# A nanobody against an MbnP-like protein

The starting design was a nanobody modelled against a copper-binding protein MbnP-like domain-containing protein from Flavobacteriales, on a site made mostly of loops.

Target sequence: MKIPFTPLKHLGICALVLLLATAGCTRQKDAEIRIAYDVVWNGSPYEVGESAPDVQGRPVQLERLECYVSDFAIHDVDEGWLPIDTVARIDFSKDDAHAVLTIPGEGDRTIDGLRMGLGVPEDRNVDVDPASYTDPDHPLGYTGSAGLHWGWAAGYIFSVYEGRLLTEPNTLFTYHAGDDLTFRTTELMWEEPWLLECGSKDHNITLVLDAYECLHGVNDTIDPEIDPETHTGNNLPLAIRWVDLYQNAWSIQP

Starting nanobody: QVQLQESGGGLVQAGGSLRLSCVASGRIDDSYSMVWFRQAPGKERKFVAAILYELIKYAESVKGRFTISRDNAKNTVHLQMNSLKPEDTAVYYCHSKLELSIDGYWGKGTQVTVSS

Predicted complex (target, then binder):
Amino acid sequence: MKIPFTPLKHLGICALVLLLATAGCTRQKDAEIRIAYDVVWNGSPYEVGESAPDVQGRPVQLERLECYVSDFAIHDVDEGWLPIDTVARIDFSKDDAHAVLTIPGEGDRTIDGLRMGLGVPEDRNVDVDPASYTDPDHPLGYTGSAGLHWGWAAGYIFSVYEGRLLTEPNTLFTYHAGDDLTFRTTELMWEEPWLLECGSKDHNITLVLDAYECLHGVNDTIDPEIDPETHTGNNLPLAIRWVDLYQNAWSIQP
Amino acid sequence: QVQLQESGGGLVQAGGSLRLSCVASGRIDDSYSMVWFRQAPGKERKFVAAILYELIKYAESVKGRFTISRDNAKNTVHLQMNSLKPEDTAVYYCHSKLELSIDGYWGKGTQVTVSS
């Protein structure tokens, strides 16, 4: 009996399983998952700038919807959560934003979940100058951050949700969340696990933000006529309410 | 455009105090991030203190010794520097940035020299 399958014959199943796992990635190439982003309003397709009704039927027009996502992890059904160190900035008014998750070529995986941080992790948020990035187009760099940095006082702006109710006169609202106190994590699981073959680069996942649910949750509703504004530091309670709704407004198309 | 002018620098003995001011030529309010940086000769510019709305942050090297404050009615930010050390010697710069803008504004700097 050959050693790879048993000790001689009795190393078999454990040694065979280990050998098959390594043989499944003969080139040991990393796999990639492309992450795309989409926005909806109460389950329907939406584009930033369109008018759509709130829970009272008032027309809401988002003018800016941007955020950071970070601290990705995939859920392997056998090995659990596998962290992937990626940060991305999303501008929902543009079609070209995506992230690429690189998964080490350590064998095929069966995955059924994605976890991400909503915001910039503390270790990259405090005492960071966007101009210190050698690639200015890095999501945390001078150009790539696109102004989503308050300066050193509060670091990066984790999310921008702003626009108007089309009332007479219009009611402006602004929900800017940042600071480590507004950082959240979301776990998005799916029922039908799929195979991520090592070296594969043809998998796509779409993360969907329901912008209606950022104002309308099970336990809370934010009414812009009552609570029009937070820049975090001037109204932390409202920023916390907003990110708690926002945390639950994500879904996944695996 | 906003122009920033620092003042209050000078020569002081270790253990002494100085109060820096940064006056803006245009209106600034709580939505402007106001930051003090410092740069010693031959070194990179370093963060000292910042204020945005009610958020205040300090570099570890100055916590408990320096205090940042703002007076929006006078378009001014202050840095009270107590218990000064020779390693606090630097040119101190004021920086202002409006929320969501890409670019900010820098002052010309004021020299602080702490003798041992």

Numbering runs sequentially along each chain rather than following an antibody scheme. All structures and binding effects here are computed estimates that experiments would have to confirm.

The nanobody gathered around the target's Trp150, with Ser33 of CDR1 hydrogen-bonding to its backbone and Leu52 of CDR2 lying against it. Framework residues Phe37 and Phe47 met the target's Trp152, while Tyr53 and Leu55 faced the target loop around Gly233. In CDR3, Glu99 formed hydrogen bonds with the target's Trp150, His176 and His231. Each new design was compared with the best so far, called the working design.

## The CDR2 and CDR3 loops

The first design combined Leu52Thr, Leu55Tyr and Leu100Gln. These leucines had touched, respectively, the target's Trp150, its Gly233, and a patch formed by Arg64, Ile157 and His176. In a word, the prediction was worse, and by a wide margin. No reliable binding pose emerged. Losing nonpolar surface at positions 52 and 100 may have mattered, but the mutations could not be judged separately.

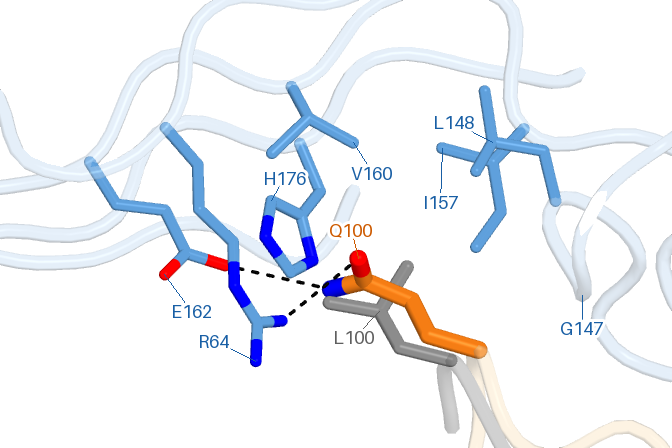
Leu100Gln near the target's Arg64, Ile157 and His176, with the old side chain in gray, the new one in orange and target residues in blue. Each close-up shows one of several predicted models, with close polar atoms joined by dashes; the text goes by what most predictions agree on, which may be fewer bonds.

Ser101Asp changed a CDR3 residue that only grazed the target's Gly147. The model suggested that it enhanced recognition, and this became the working design. Aspartate remained just as peripheral, but elsewhere Lys57 gained a salt bridge with the target's Asp179, Tyr53 reached Trp150 and Leu55 reached Ala153, while Glu99 lost its hydrogen bond to Trp150. Any benefit was probably indirect.

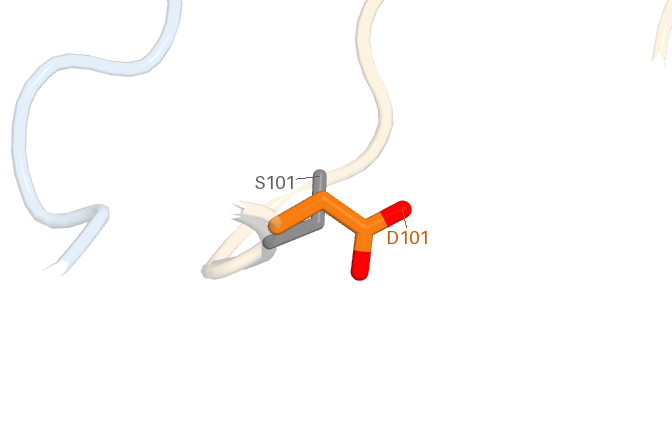
Ser101Asp, with no target residue close enough to be drawn.

## CDR2 between the target's Trp150 and Asn234

Tyr53Trp enlarged a ring that rested against the target's Trp150, His231, Gly233 and Asn234. The variant was predicted to lose affinity. Tryptophan kept the other contacts but left Trp150, and Ser33 also stopped packing there, although Glu99 regained its hydrogen bond. The bulkier ring may have fitted less well beside Trp150 in this arrangement.

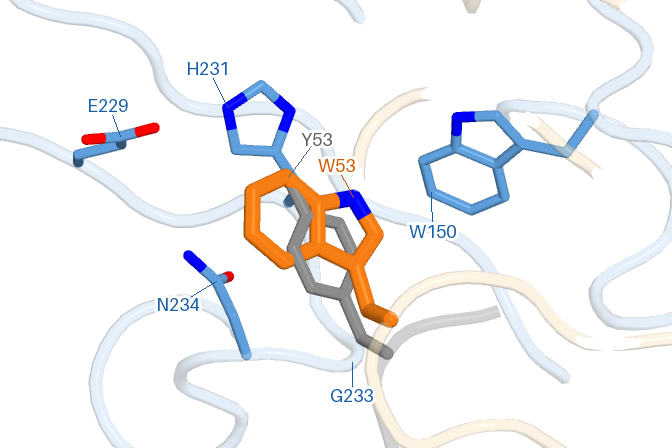
Tyr53Trp with the target's Trp150, His231, Gly233 and Asn234.

Leu55Ile, Lys57Arg and Asp101Gly came together. Leu55 had lain against the target's Ala153, Ala154 and Gly233, Lys57 had engaged Ala153 and Asp179, and Asp101 had brushed Gly147. The computed verdict was worse. Isoleucine kept the leucine's contacts and glycine stayed marginal, while arginine moved the salt bridge to the target's Asp127 and the backbone hydrogen bond to Trp152. The binder's Tyr53 gained a hydrogen bond to His231 but slipped off Trp150 and Gly233. These exchanges identified no single cause.

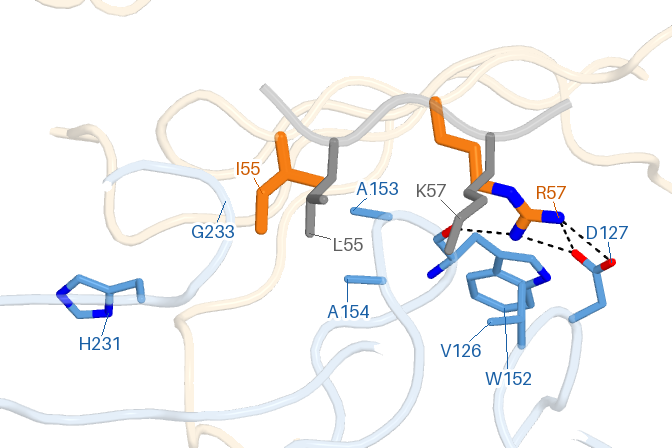
Leu55Ile and Lys57Arg with the target's Asp127, Trp152, Ala153 and Gly233.

The next design carried Tyr53Arg, Leu55Ile and Glu99Gly. Tyr53 and Leu55 had spanned the target's Trp150, Ala153 and Gly233 region, and Glu99 had hydrogen-bonded to His176 and His231. Our model suggested that the combination severely hindered recognition, and it found no convincing pose. Removing both an aromatic ring and a well-connected carboxylate was plausibly too costly, though their shares were unknown.

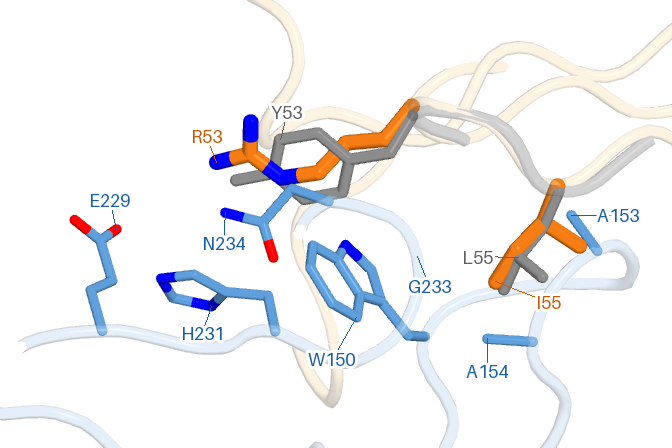
Tyr53Arg and Leu55Ile laid onto the earlier design's pose, near the target's Trp150, Ala153, His231 and Gly233.

Ser31Asp, Leu52Tyr and Tyr53Phe altered residues that all met the target's Trp150, the serine only faintly. This variant was expected to bind less tightly. Asp31 found no lasting partner, Tyr52 added a hydrogen bond to Trp150, and Phe53 lost Trp150 while keeping the loop around Gly233. Glu54 gained a backbone hydrogen bond to that glycine, but Ala50, Leu55 and Lys57 gave up interactions with the target's Trp152 or Ala153, which may have outweighed the gains.

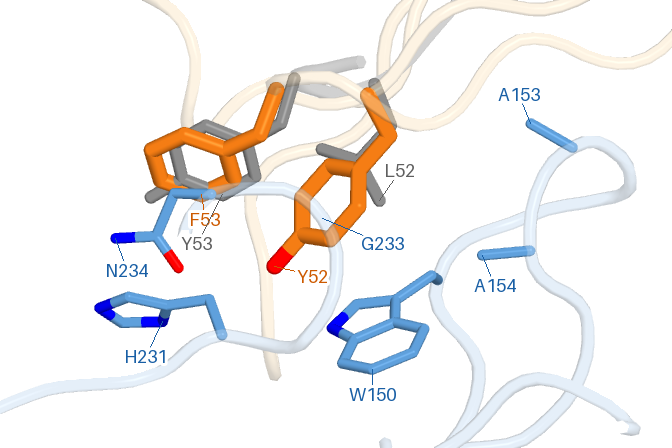
Tyr53Phe and Leu52Tyr with the target's Trp150, His231, Gly233 and Asn234.

Leu52Ile moved the branch point of a side chain lying on the target's Trp150. The prediction was best summed up as neutral, and leucine was retained. Isoleucine held the same contact while neighbouring ones reshuffled, with Phe47 shifting from the target's Trp152 to Ala153. Either isomer apparently supplied adequate nonpolar surface.

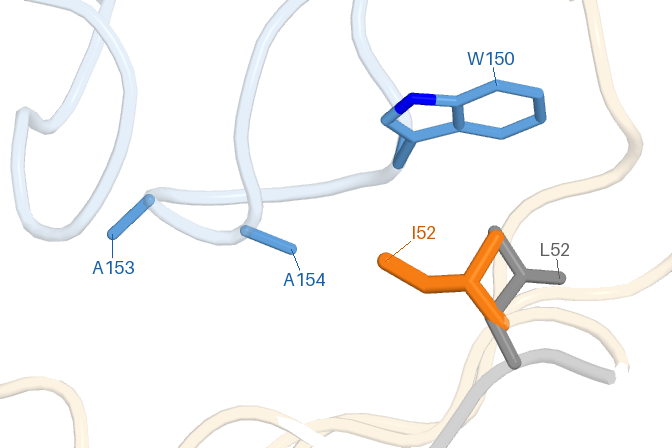
Leu52Ile with the target's Trp150, Ala153 and Ala154.

Leu55Ile was then tested alone, at the residue touching the target's Ala153, Ala154 and Gly233. The model suggested little effect on recognition, and the working design stood. Isoleucine kept only Ala153, implying that the leucine's other contacts were worth little.

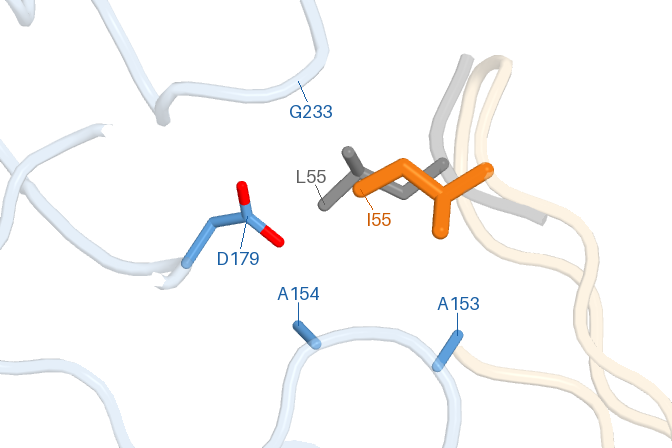
Leu55Ile with the target's Ala153, Ala154, Asp179 and Gly233.

Leu52Val, Tyr53Leu and Leu100Ile changed residues that had met, in turn, the target's Trp150, the surface from Trp150 to Asn234, and Arg64. The variant was predicted to lose a great deal of affinity, and could not be placed with confidence. Although every replacement was hydrophobic, a shorter side chain, a missing ring and altered branching may together have spoiled the fit.

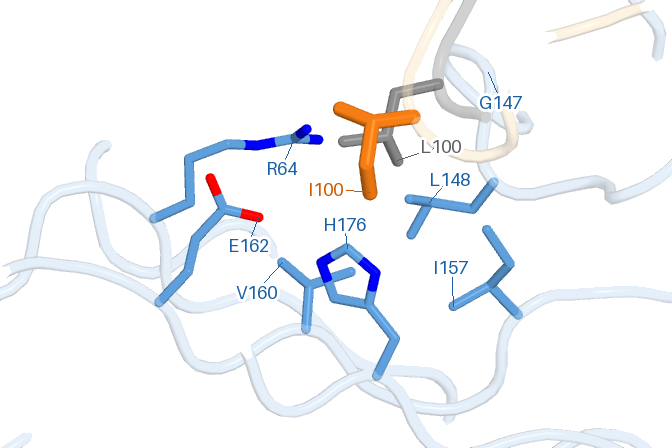
Leu100Ile with the target's Arg64, Ile157, Val160 and His176.

Tyr53His put a smaller, more polar ring where tyrosine had touched the target's Trp150, His231, Gly233 and Asn234. The computed outcome was much worse. Histidine lost Trp150, Ala50 came away from the target's Trp152 and Ala153, and Leu55 left Ala153. The position may need a larger, less polar ring, although the contacts did not fully explain so steep a drop.

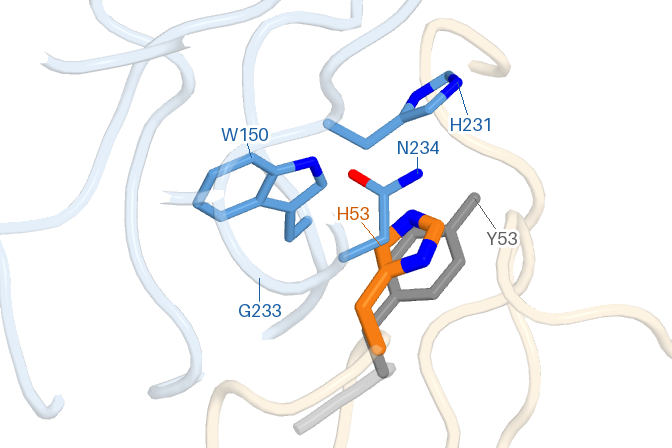
Tyr53His with the target's Trp150, His231, Gly233 and Asn234.

## CDR2 beside the target's Ala153 and Gly233

Ile51Val, Leu52Phe and Leu55Tyr were introduced together. Ile51 had skimmed the target's Ala153, Leu52 had covered Trp150, and Leu55 had met Ala153, Ala154 and Gly233. The model pointed to improved recognition, and all three mutations entered the working design. Val51 stayed marginal and Phe52 stayed on Trp150. Tyr55 kept the leucine's partners, extended to Thr232 and Asp179, and hydrogen-bonded to the latter, plausibly because its longer side chain ends in a hydroxyl. Meanwhile Lys57 gained a salt bridge with the target's Asp127, and Tyr53 traded its Trp150 and Gly233 contacts for a hydrogen bond to His231.

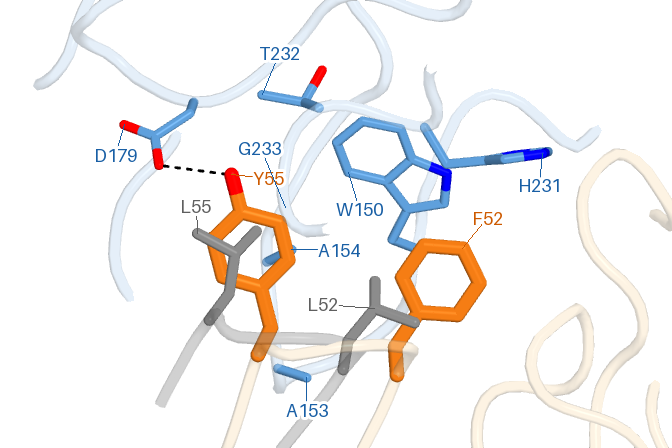
Leu55Tyr and Leu52Phe with the target's Trp150, Ala153, Asp179 and Thr232.

Tyr55Leu reversed one of those mutations, removing the ring that reached the target's Asp179 and Thr232. Affinity was predicted to fall. Leucine touched only Ala154 and Gly233, and the salt bridge from Lys57 to the target's Asp127 vanished. This isolated a contribution from Tyr55, likely through its broader packing and its hydrogen bond, while leaving the roles of Val51 and Phe52 open.

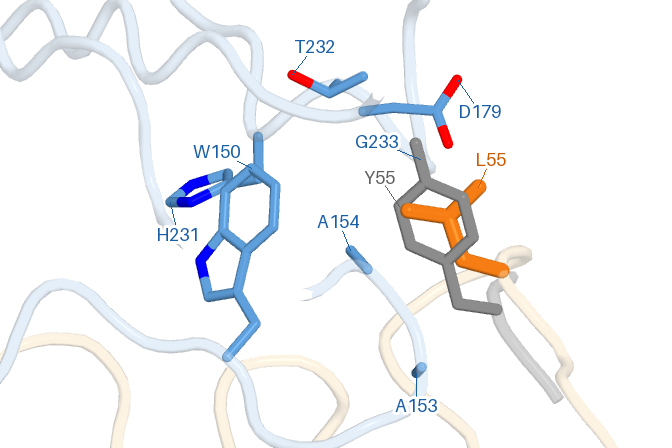
Tyr55Leu with the target's Ala154, Asp179, Thr232 and Gly233.

Tyr53Trp was revisited in this setting, where the tyrosine lay against the target's His231 and Asn234 and hydrogen-bonded to the histidine. In a word, the prediction was neutral, so tyrosine stayed. Tryptophan kept the packing without the hydrogen bond. Unlike before, position 53 had no Trp150 contact to lose, which may explain why the same mutation was now tolerated.

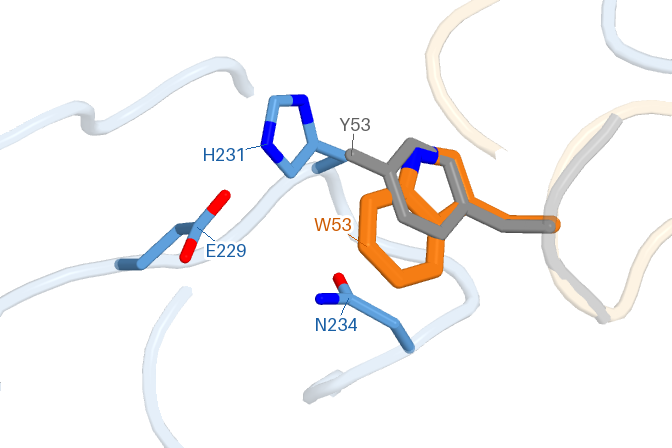
Tyr53Trp with the target's Glu229, His231 and Asn234.

Glu54Ser shortened and neutralized a side chain resting on the target's Gly233. Our model suggested better recognition, and the mutation was carried forward. Serine hydrogen-bonded to the backbone of Gly233, and Tyr53 regained contact with that residue. Glycine leaves its backbone accessible, and a small polar partner probably suited it better than a long, charged one.

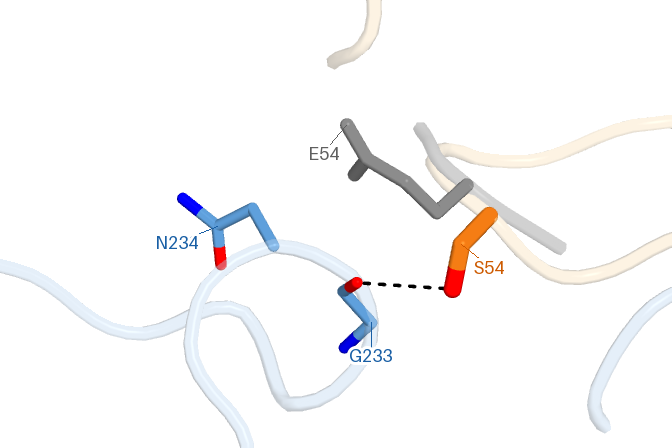
Glu54Ser with the target's Gly233 and Asn234.

Tyr55Ala removed the ring spanning the target's Ala153, Ala154, Asp179, Thr232 and Gly233. The variant was expected to lose affinity. Alanine scarcely reached Gly233, and Tyr53 also lost hold of it. As with leucine, the side chain seemed unable to replace tyrosine's reach and hydroxyl.

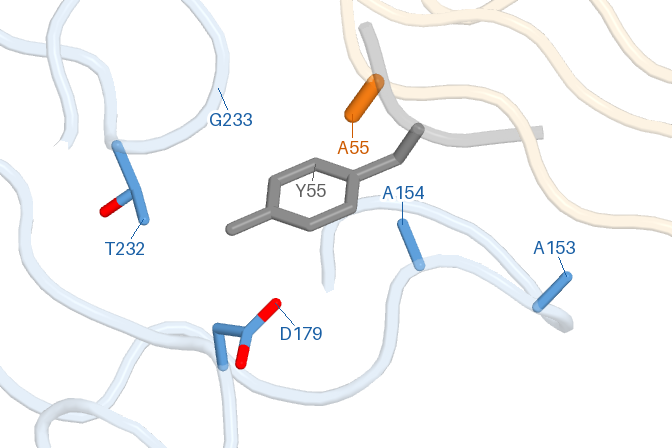
Tyr55Ala with the target's Ala153, Ala154, Asp179, Thr232 and Gly233.

## The CDR3 patch and the CDR1 contact

Leu100Ile, this time alone, reshaped a side chain nestled against the target's Arg64, Val160 and His176. The computed result was worse. Isoleucine kept Arg64 and His176 but missed Val160. Branching nearer the backbone probably filled this patch less well, even though the same swap had been neutral at positions 52 and 55.

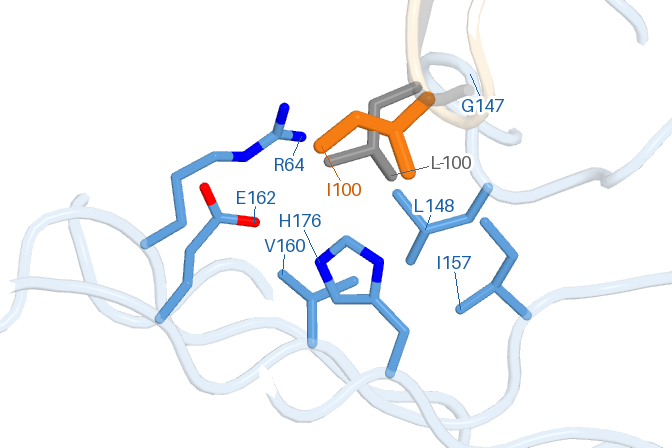
Leu100Ile with the target's Arg64, Val160 and His176.

Ser33Lys replaced the small residue that hydrogen-bonded to the backbone of the target's Trp150. The model suggested that recognition was badly impaired, and no dependable pose remained. A long, charged side chain probably could not fit where serine had approached the target so closely.

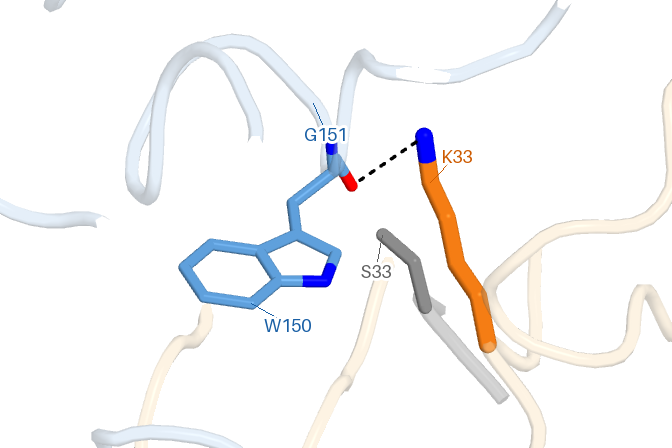
Ser33Lys with the target's Trp150 and Gly151.

## The interface as a whole

The best design overall was the one that introduced Glu54Ser, and it also carried Ile51Val, Leu52Phe, Leu55Tyr and Ser101Asp. It was predicted to bind far better than the starting nanobody, with a confidently modelled interface.

Its sequence: QVQLQESGGGLVQAGGSLRLSCVASGRIDDSYSMVWFRQAPGKERKFVAAVFYSYIKYAESVKGRFTISRDNAKNTVHLQMNSLKPEDTAVYYCHSKLELDIDGYWGKGTQVTVSS

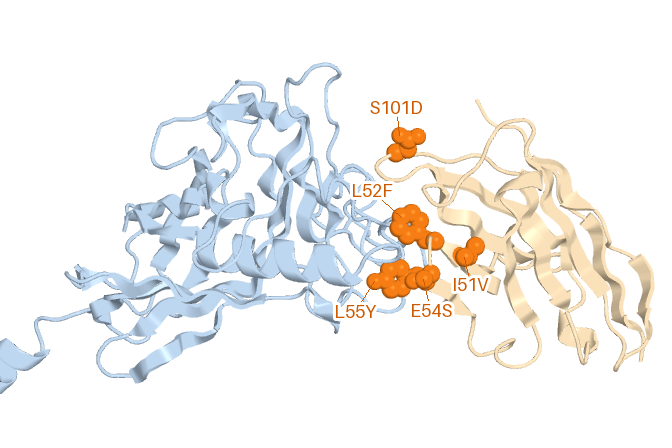
The whole final complex, with the target in pale blue, the binder in pale orange and the side chains that differ from the start as orange spheres.

The predictions favored a binder that enclosed the target's Trp150 with a small hydrogen-bonding serine at 33 and a hydrophobic residue at 52. Along CDR2 they favored a large aromatic ring at 53 against His231 and Asn234, serine at 54 for the Gly233 backbone, and tyrosine at 55 to reach Asp179. In CDR3 they preferred leucine at 100 and, for less clear reasons, aspartate at 101.

Other modelled contacts were never tested singly. Glu99 bonded to the target's Trp150, His176 and His231, Lys57 to Asp127, Lys97 to the His149 backbone and Asp103 to Tyr142, while Phe47 and Ala50 covered Trp152. The predictions argued most strongly against lysine at 33, histidine at 53, and combinations that disturbed several packing residues while discarding the ring at 53 or the leucine at 100. Replacing Tyr55 with a smaller aliphatic residue, or Leu100 with isoleucine, was also disfavored.